# Editing an antibody against a HypC-family chaperone

Our target is a HypC/HybG/HupF family hydrogenase formation chaperone from a Chloroflexota bacterium.

Target sequence: MCLVLPSRVVALGDNQVEVELADGQRAVVDATLKPDLSVGDYVLVDRGIVVDSIAADEAQVILSMYREIGELLEAEDARA

Starting antibody Fv, with the heavy and light chains each numbered sequentially: VH: EVQLQESGTELVKPGASVKISCKASGYTFTKYEMHWVKQRPEQGLEWIGYINPRNGRTKYNEKFKVKATLTADQSSSTAYMQLNSLTSEDSAVYFCKRIYNIDNGFDYWGQGTTLTVSS VL: DIELTQSPSSLSASLGGKVTITCKASQDVQKLLGWYQHKPGKGPRLLIHYTSDLEPGIPSRFRGSGSGRDYSFSISNLEGGDIATYYCLQDDGLYTFGGGTKLEIK

Co-folded model of the target and the binder:
Amino acid sequence: MCLVLPSRVVALGDNQVEVELADGQRAVVDATLKPDLSVGDYVLVDRGIVVDSIAADEAQVILSMYREIGELLEAEDARA
Amino acid sequence: EVQLQESGTELVKPGASVKISCKASGYTFTKYEMHWVKQRPEQGLEWIGYINPRNGRTKYNEKFKVKATLTADQSSSTAYMQLNSLTSEDSAVYFCKRIYNIDNGFDYWGQGTTLTVSS
Amino acid sequence: DIELTQSPSSLSASLGGKVTITCKASQDVQKLLGWYQHKPGKGPRLLIHYTSDLEPGIPSRFRGSGSGRDYSFSISNLEGGDIATYYCLQDDGLYTFGGGTKLEIK
């Protein structure tokens, strides 16, 4: 199963955008498939290409679930 | 190279309307929103609104929703702002502005249009 | 809807000194906050985008930081050319400017 985490657009270019990934790192990705992006949009990136955009509230739900899963895994490791 | 060329300085009477132009070059005009900003020394910078030149969609700061009308002409790569029912409070410098572009590394502003409203 | 409260409204500092300006947002702006320099007779100049990213040609003595609702901007080793009004700007598709900070150098 491929879990695609939302990334937030932080800067625009002609055929690319800069995004903040879920882990806080930044990357420049190909945006030719979604020519109407704006700063603040949330996008789904697959292998360096923007493949879709999603609503901000949906993105926040996904990101919070990912963070909760990470906390559960850390707690399990600490007890092991 | 990206350039935003605004119309020249305007001196107008109260109650009139004015239409300020912003001609874009050096990039794909329809790809980026065009923003407008008002500048007065005592008031600082105020965002007026933007237009999406591709589809004509606009958003306005509520303070300017009645005062300003934003349009764009794709064939001439020119954005316009019309200011209505002018008063002395509308005397200011008005900038068009394109959002930051990572390919060129610059935030792009027009040179400013000085509007003076006097009787 | 977003308000930016910029502090202080004016500053006076010495050549070679350091100043810090703060910008507090009414809600979390997720680091989508920049800093502009505005000198009389010129258009505004973007110094920093996305909280801390210096624009090309901006010296490293300009710095930005922050997260959530709380952001800071500093200028070290002040020069006469730094006399200007500085603004924070929030950009999430709609623009909000802070009230500005006028910097004088004595």

No experimental measurements stand behind these structures or binding outcomes; all are predictions.

## 1. Heavy D103E

Swapped into the template, which for now is our starting antibody, heavy D103E leaves predicted binding about the same. The aspartate in CDR-H3 rests against target G13 and hydrogen bonds to target Q16 and the backbone of target D14, despite sharing D14's negative charge. Glutamate carries that charge one carbon farther out. The variant cannot be placed reliably on the target, so we cannot say which bonds survive. We keep the aspartate.

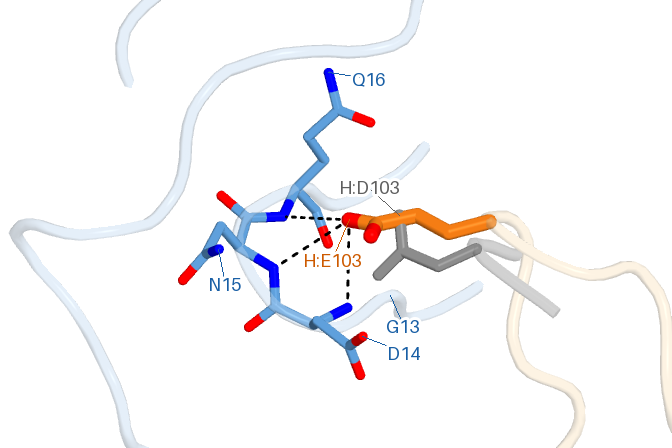
Heavy D103E beside target G13, D14, N15 and Q16, with the old side chain in gray, the new one in orange and target residues in blue. Throughout, dashed lines are the polar contacts of just the one model drawn; a bond that most other predictions lack is treated as absent in the text.

## 2. Heavy N101V

Relative to the template, heavy N101V is expected to bind about equally well. This CDR-H3 asparagine lies against target G13 and hydrogen bonds to target D14. A valine side chain cannot make that bond, but its placement is too uncertain to tell us whether anything compensates. The asparagine stays.

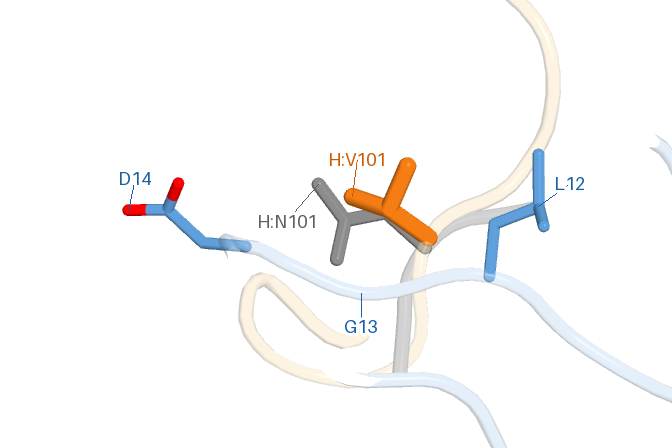
Heavy N101V near target L12, G13 and D14.

## 3. Heavy K31Q

Predicted binding by the heavy K31Q variant resembles that of the template. Here we are in CDR-H1, where the lysine hydrogen bonds to the backbone of target D14. Glutamine drops the positive charge but can still donate a hydrogen bond. Without a dependable model of the complex we cannot tell whether it does, and we leave the edit behind.

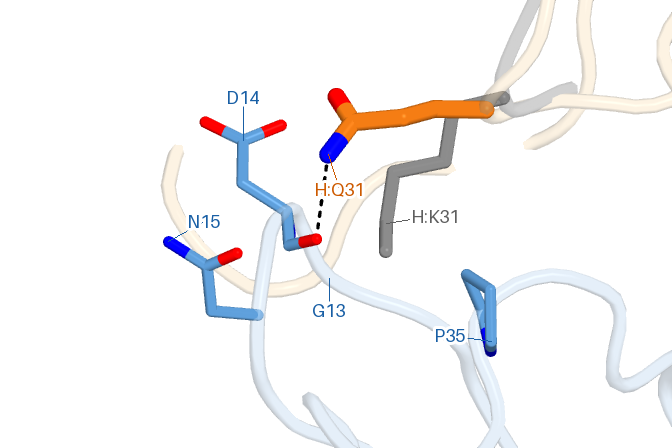
Heavy K31Q near target G13, D14, N15 and P35.

## 4. Heavy I102L

Putting heavy I102L into the template makes no clear difference to computed binding. Look at how much this CDR-H3 isoleucine touches: target A11, L12 and G13 on one side of a turn, and Q16, V17 and E18 on the other. Its backbone also hydrogen bonds to that of target L12. Leucine is equally large and similarly greasy, so a tie is chemically reasonable, though the variant's position on the target is unresolved. We keep isoleucine.

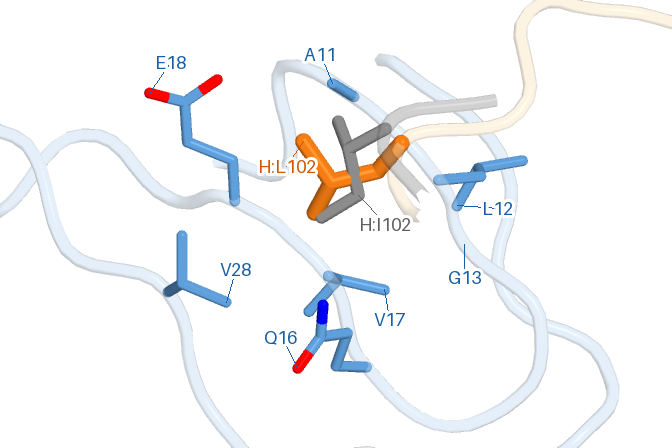
Heavy I102L among target A11, L12, G13, Q16, V17, E18 and V28.

## 5. Heavy K31R

Compared with the template, heavy K31R is predicted to bind much the same. Arginine keeps the positive charge and could, in principle, replace the lysine's bond to the backbone of target D14. Again we have no trustworthy geometry to check. Neither glutamine nor arginine shows an advantage here, so lysine remains.

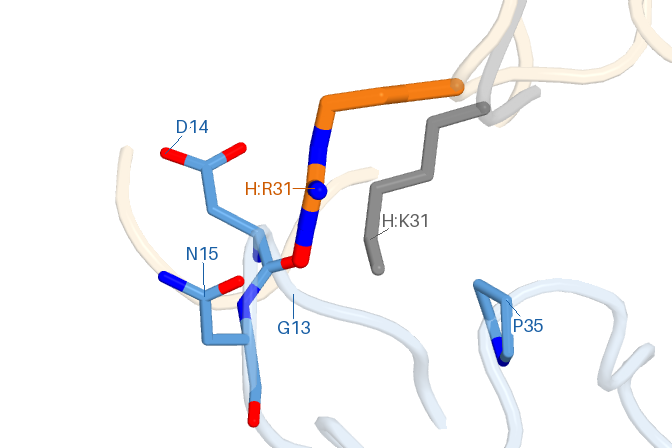
Heavy K31R beside target G13, D14, N15 and P35.

## 6. Light L32R

Modelled binding by the light L32R variant is on a par with the template's. This CDR-L1 leucine nestles against target R8, V10 and V39. You might expect an arginine to be uncomfortable beside two valines and another positive charge. The arrangement of the variant complex is uncertain, however, so the tie is weak evidence that arginine fits. The template is unchanged.

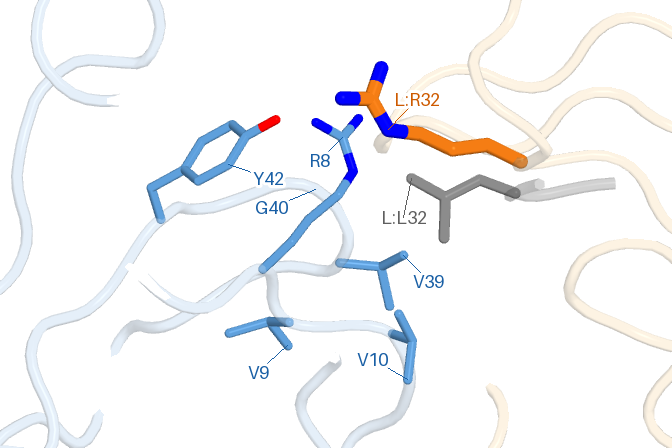
Light L32R, laid onto the earlier design's pose, near target R8, V10, V39 and Y42.

## 7. Light Y50K

Swapped into the template, light Y50K does not appreciably alter predicted binding. The CDR-L2 tyrosine lies against target V10 and R26 and hydrogen bonds to target E20, whereas the lysine only grazes target E18.

The whole antibody also shifts. Heavy Y100 leaves target A11, and light Q30 loses its contact with target R8 and its bond to target Y42. In exchange, heavy E33 bonds to the backbone of target V39, heavy N52 bonds to target S38, and heavy R57 forms a salt bridge with target D41. These gains and losses may roughly cancel. We stay with tyrosine.

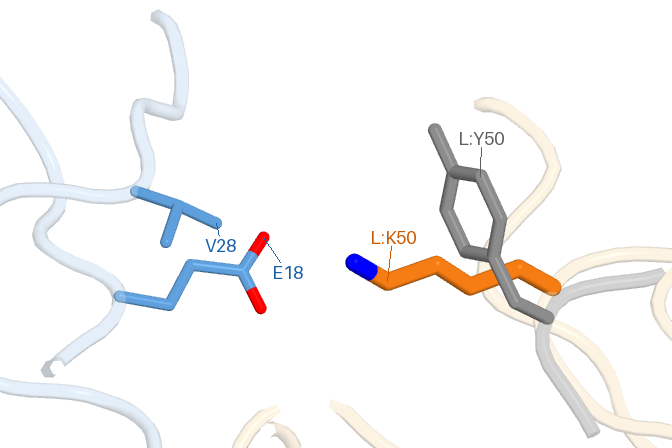
Light Y50K near target E18 and V28, with the old binder laid onto the new pose.

## 8. Light D91E

Relative to the template, light D91E is predicted to bind better. The CDR-L3 aspartate sits against target V39, and the longer glutamate hardly reaches that residue, so the local contact does not explain the gain.

The new contacts are over in CDR-H2. Heavy R54 settles against target P35, heavy N55 hydrogen bonds to target D36, and heavy R57 bonds to the backbone of D36. Perhaps the edit lets the antibody sit more snugly against this loop. This design becomes the template.

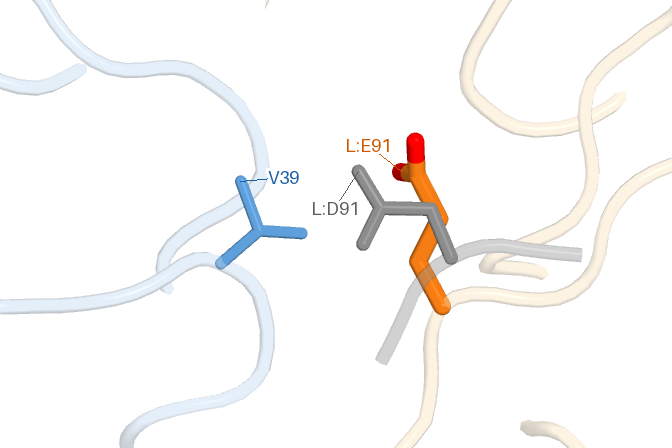
Light D91E beside target V39.

## 9. Light D53Y

Predicted binding by the light D53Y variant trails that of the template. The CDR-L2 aspartate forms a salt bridge with target R26, although it also sits near the like-charged target E18. Tyrosine spreads across target V10, E18 and R26, and light H49 gains a hydrogen bond to E18.

But the salt bridge is gone, along with light Y50's contact with target R26 and heavy N55's bond to target D36. The extra surface apparently does not repay those losses. We keep aspartate.

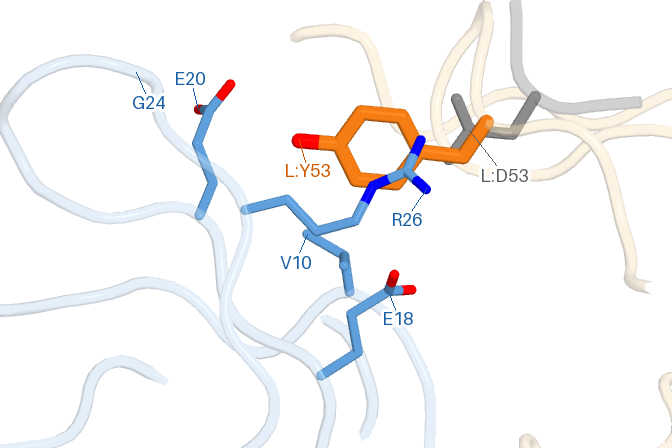
Light D53Y among target V10, E18, E20 and R26.

## 10. Light Y95I

Introduced into the template, light Y95I impairs predicted binding. This CDR-L3 tyrosine only brushes target V39, and isoleucine makes no lasting contact with the target. Light Y50 also loses a contact with target E20. Such small changes explain little. The ring may help support the neighboring loops, but that is an inference. Tyrosine stays.

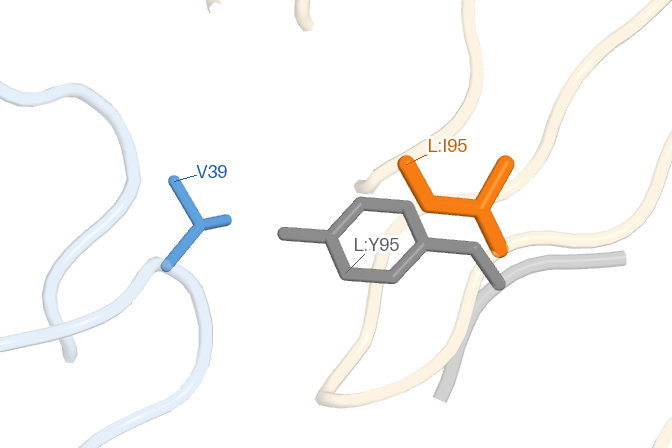
Light Y95I near target V39.

## 11. Heavy N52K

Against the template, heavy N52K is expected to bind more strongly. The CDR-H2 asparagine hydrogen bonds to target D36. Lysine lies along that aspartate, forms a salt bridge with it, and hydrogen bonds to both its backbone and target S38.

Heavy R57 gives up its own bond to the backbone of target D36, but the trade seems worthwhile. A long, flexible side chain with a positive tip suits a loop offering an acid and exposed oxygens. We carry heavy K52 forward alongside light E91.

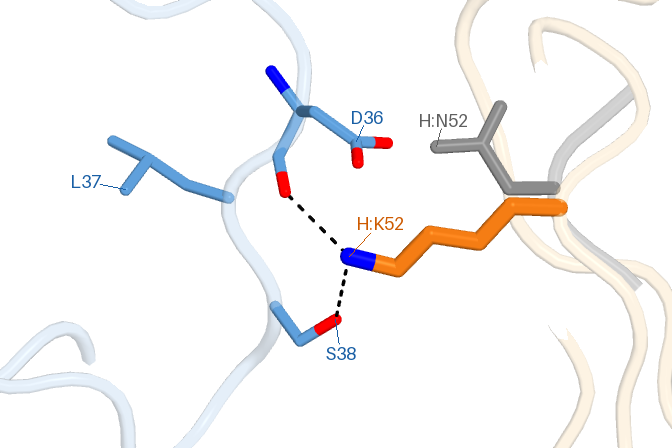
Heavy N52K beside target D36, L37 and S38.

## 12. Light D53L

Computed binding by the light D53L variant falls short of the template's. Leucine still touches target R26 but cannot pair with its charge. The salt bridge from light K31 to target E20 disappears too, while light Q30 gains a hydrogen bond to target Q60.

Both an aromatic and an aliphatic replacement have now fared worse here. Both remove the salt bridge to target R26, which suggests that the charge matters. We retain the aspartate.

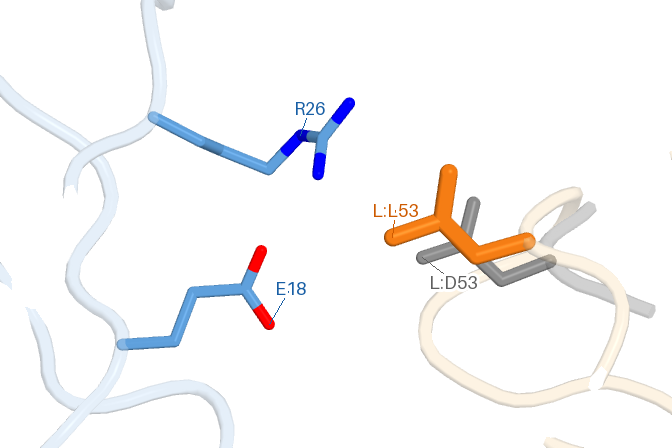
Light D53L near target E18 and R26.

## 13. Heavy I102L

Swapped into our current template, heavy I102L leaves predicted binding essentially unchanged, and this time we can inspect the contacts. Both side chains touch target A11, L12, Q16 and V28, and the backbone bond to target L12 holds. Leucine exchanges target G13 for V17 and E18, while heavy D103 picks up a bond to target Q16. The patch seems to accept either hydrophobic shape, so we keep isoleucine.

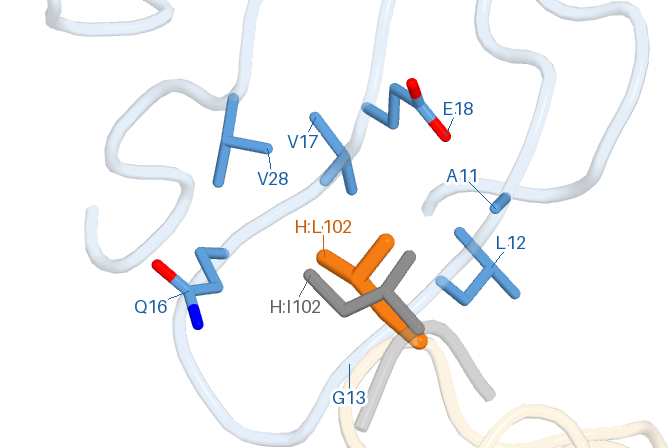
Heavy I102L against target A11, L12, G13, Q16, V17, E18 and V28.

## 14. Heavy Y32L

Relative to the template, heavy Y32L is predicted to bind more tightly. The CDR-H1 tyrosine rests on target G13 and hydrogen bonds to target D14, including its backbone. Leucine keeps only the G13 contact.

So why would giving up hydrogen bonds help? Elsewhere, heavy K52 gains a bond to the backbone of target L37, and heavy D103 gains one to target Q16. The smaller side chain may let the surrounding loops settle better. This design is our new template.

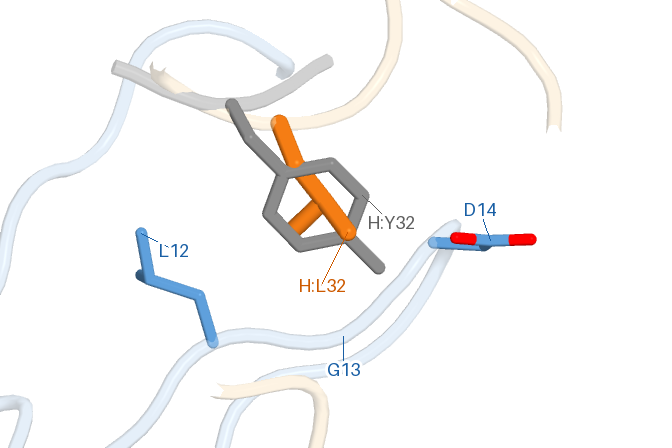
Heavy Y32L beside target L12, G13 and D14.

## 15. Heavy D103E

Predicted binding by the heavy D103E variant is close to that of the current template. Glutamate loses the aspartate's hydrogen bonds to target Q16 and the backbone of target D14, yet stays near D14's negative charge. Heavy I102 also loses touch with target E18. The contacts look poorer and do not explain the tie, although those bonds may simply contribute little. We keep aspartate.

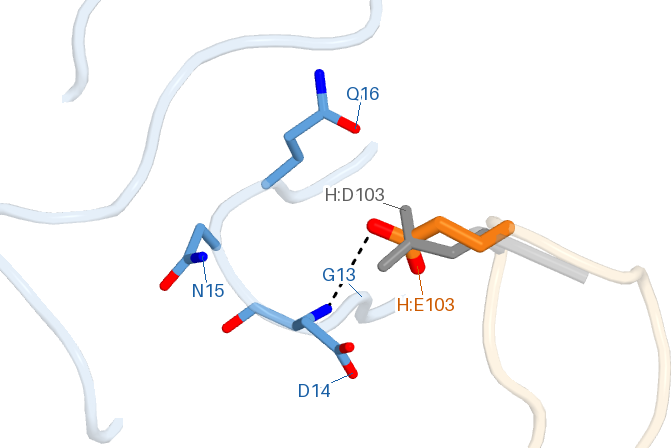
Heavy D103E near target G13, D14, N15 and Q16.

## 16. Light E91R

Swapped into the template, light E91R weakens predicted binding. Arginine makes fuller contact with target V39 than glutamate does, while heavy K52 no longer lies against target D36.

The original aspartate also touched target V39 more than glutamate does, so closer contact there evidently brings no reward by itself. Reversing the charge or adding bulk may disturb how the antibody sits, but we cannot separate those effects. Glutamate stays.

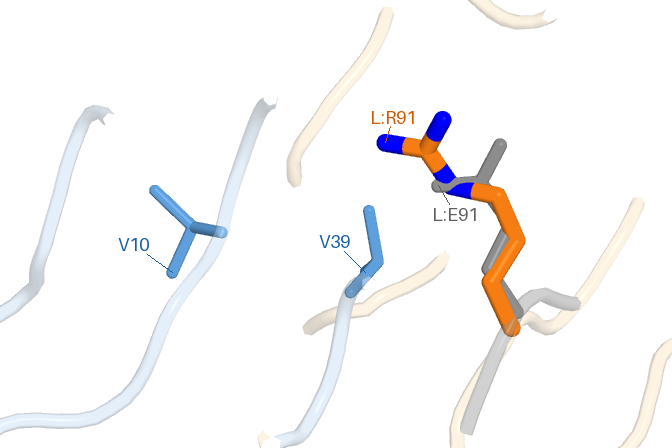
Light E91R near target V10 and V39.

## What this target wants from a binder

Our best design combines light D91E, heavy N52K and heavy Y32L. It is predicted to bind far better than the starting antibody, with moderate confidence in the modelled interface.

Final sequence: VH: EVQLQESGTELVKPGASVKISCKASGYTFTKLEMHWVKQRPEQGLEWIGYIKPRNGRTKYNEKFKVKATLTADQSSSTAYMQLNSLTSEDSAVYFCKRIYNIDNGFDYWGQGTTLTVSS VL: DIELTQSPSSLSASLGGKVTITCKASQDVQKLLGWYQHKPGKGPRLLIHYTSDLEPGIPSRFRGSGSGRDYSFSISNLEGGDIATYYCLQEDGLYTFGGGTKLEIK

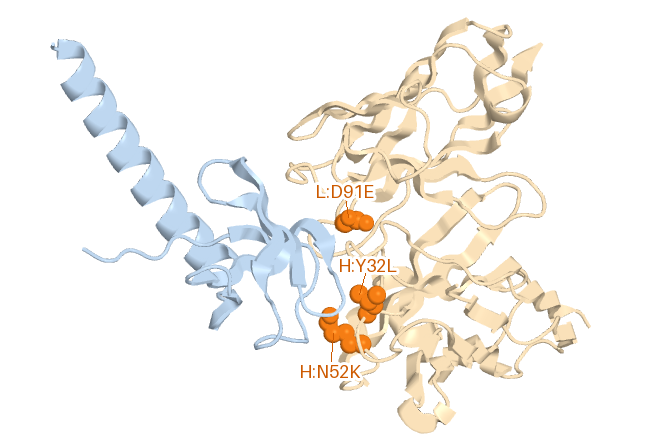
The whole final complex, with the target in pale blue, the binder in pale orange and side chains that differ from the start as orange spheres.

At the center, the predictions favor a branched hydrophobic residue at heavy 102, either isoleucine or leucine, with its backbone bonded to target L12. Heavy I99 and Y100 flank it, touching target L12 and A11. At heavy 32, leucine against target G13 is preferred to tyrosine. The polar contacts from heavy K31, N101 and D103 around target D14 look more negotiable, though most ties there come with uncertain structures.

At the target loop from P35 to S38, the predictions favor positive charge and hydrogen bond donors. Lysine at heavy 52 bonds to target S38 and the backbones of D36 and L37, while heavy R54 supplies the salt bridge to D36 in the final model.

On the light chain, they favor aspartate at 53 facing target R26, glutamate at 91 and tyrosine at 95. Light L32 and Y50 cover target V10, although replacing either one gives a tie.

The edits to avoid, on these predictions, are hydrophobic replacements for light D53, arginine at light 91 and isoleucine at light 95. And judge each edit across the whole interface, because a side chain that touches less of this target can still belong to the design expected to bind better.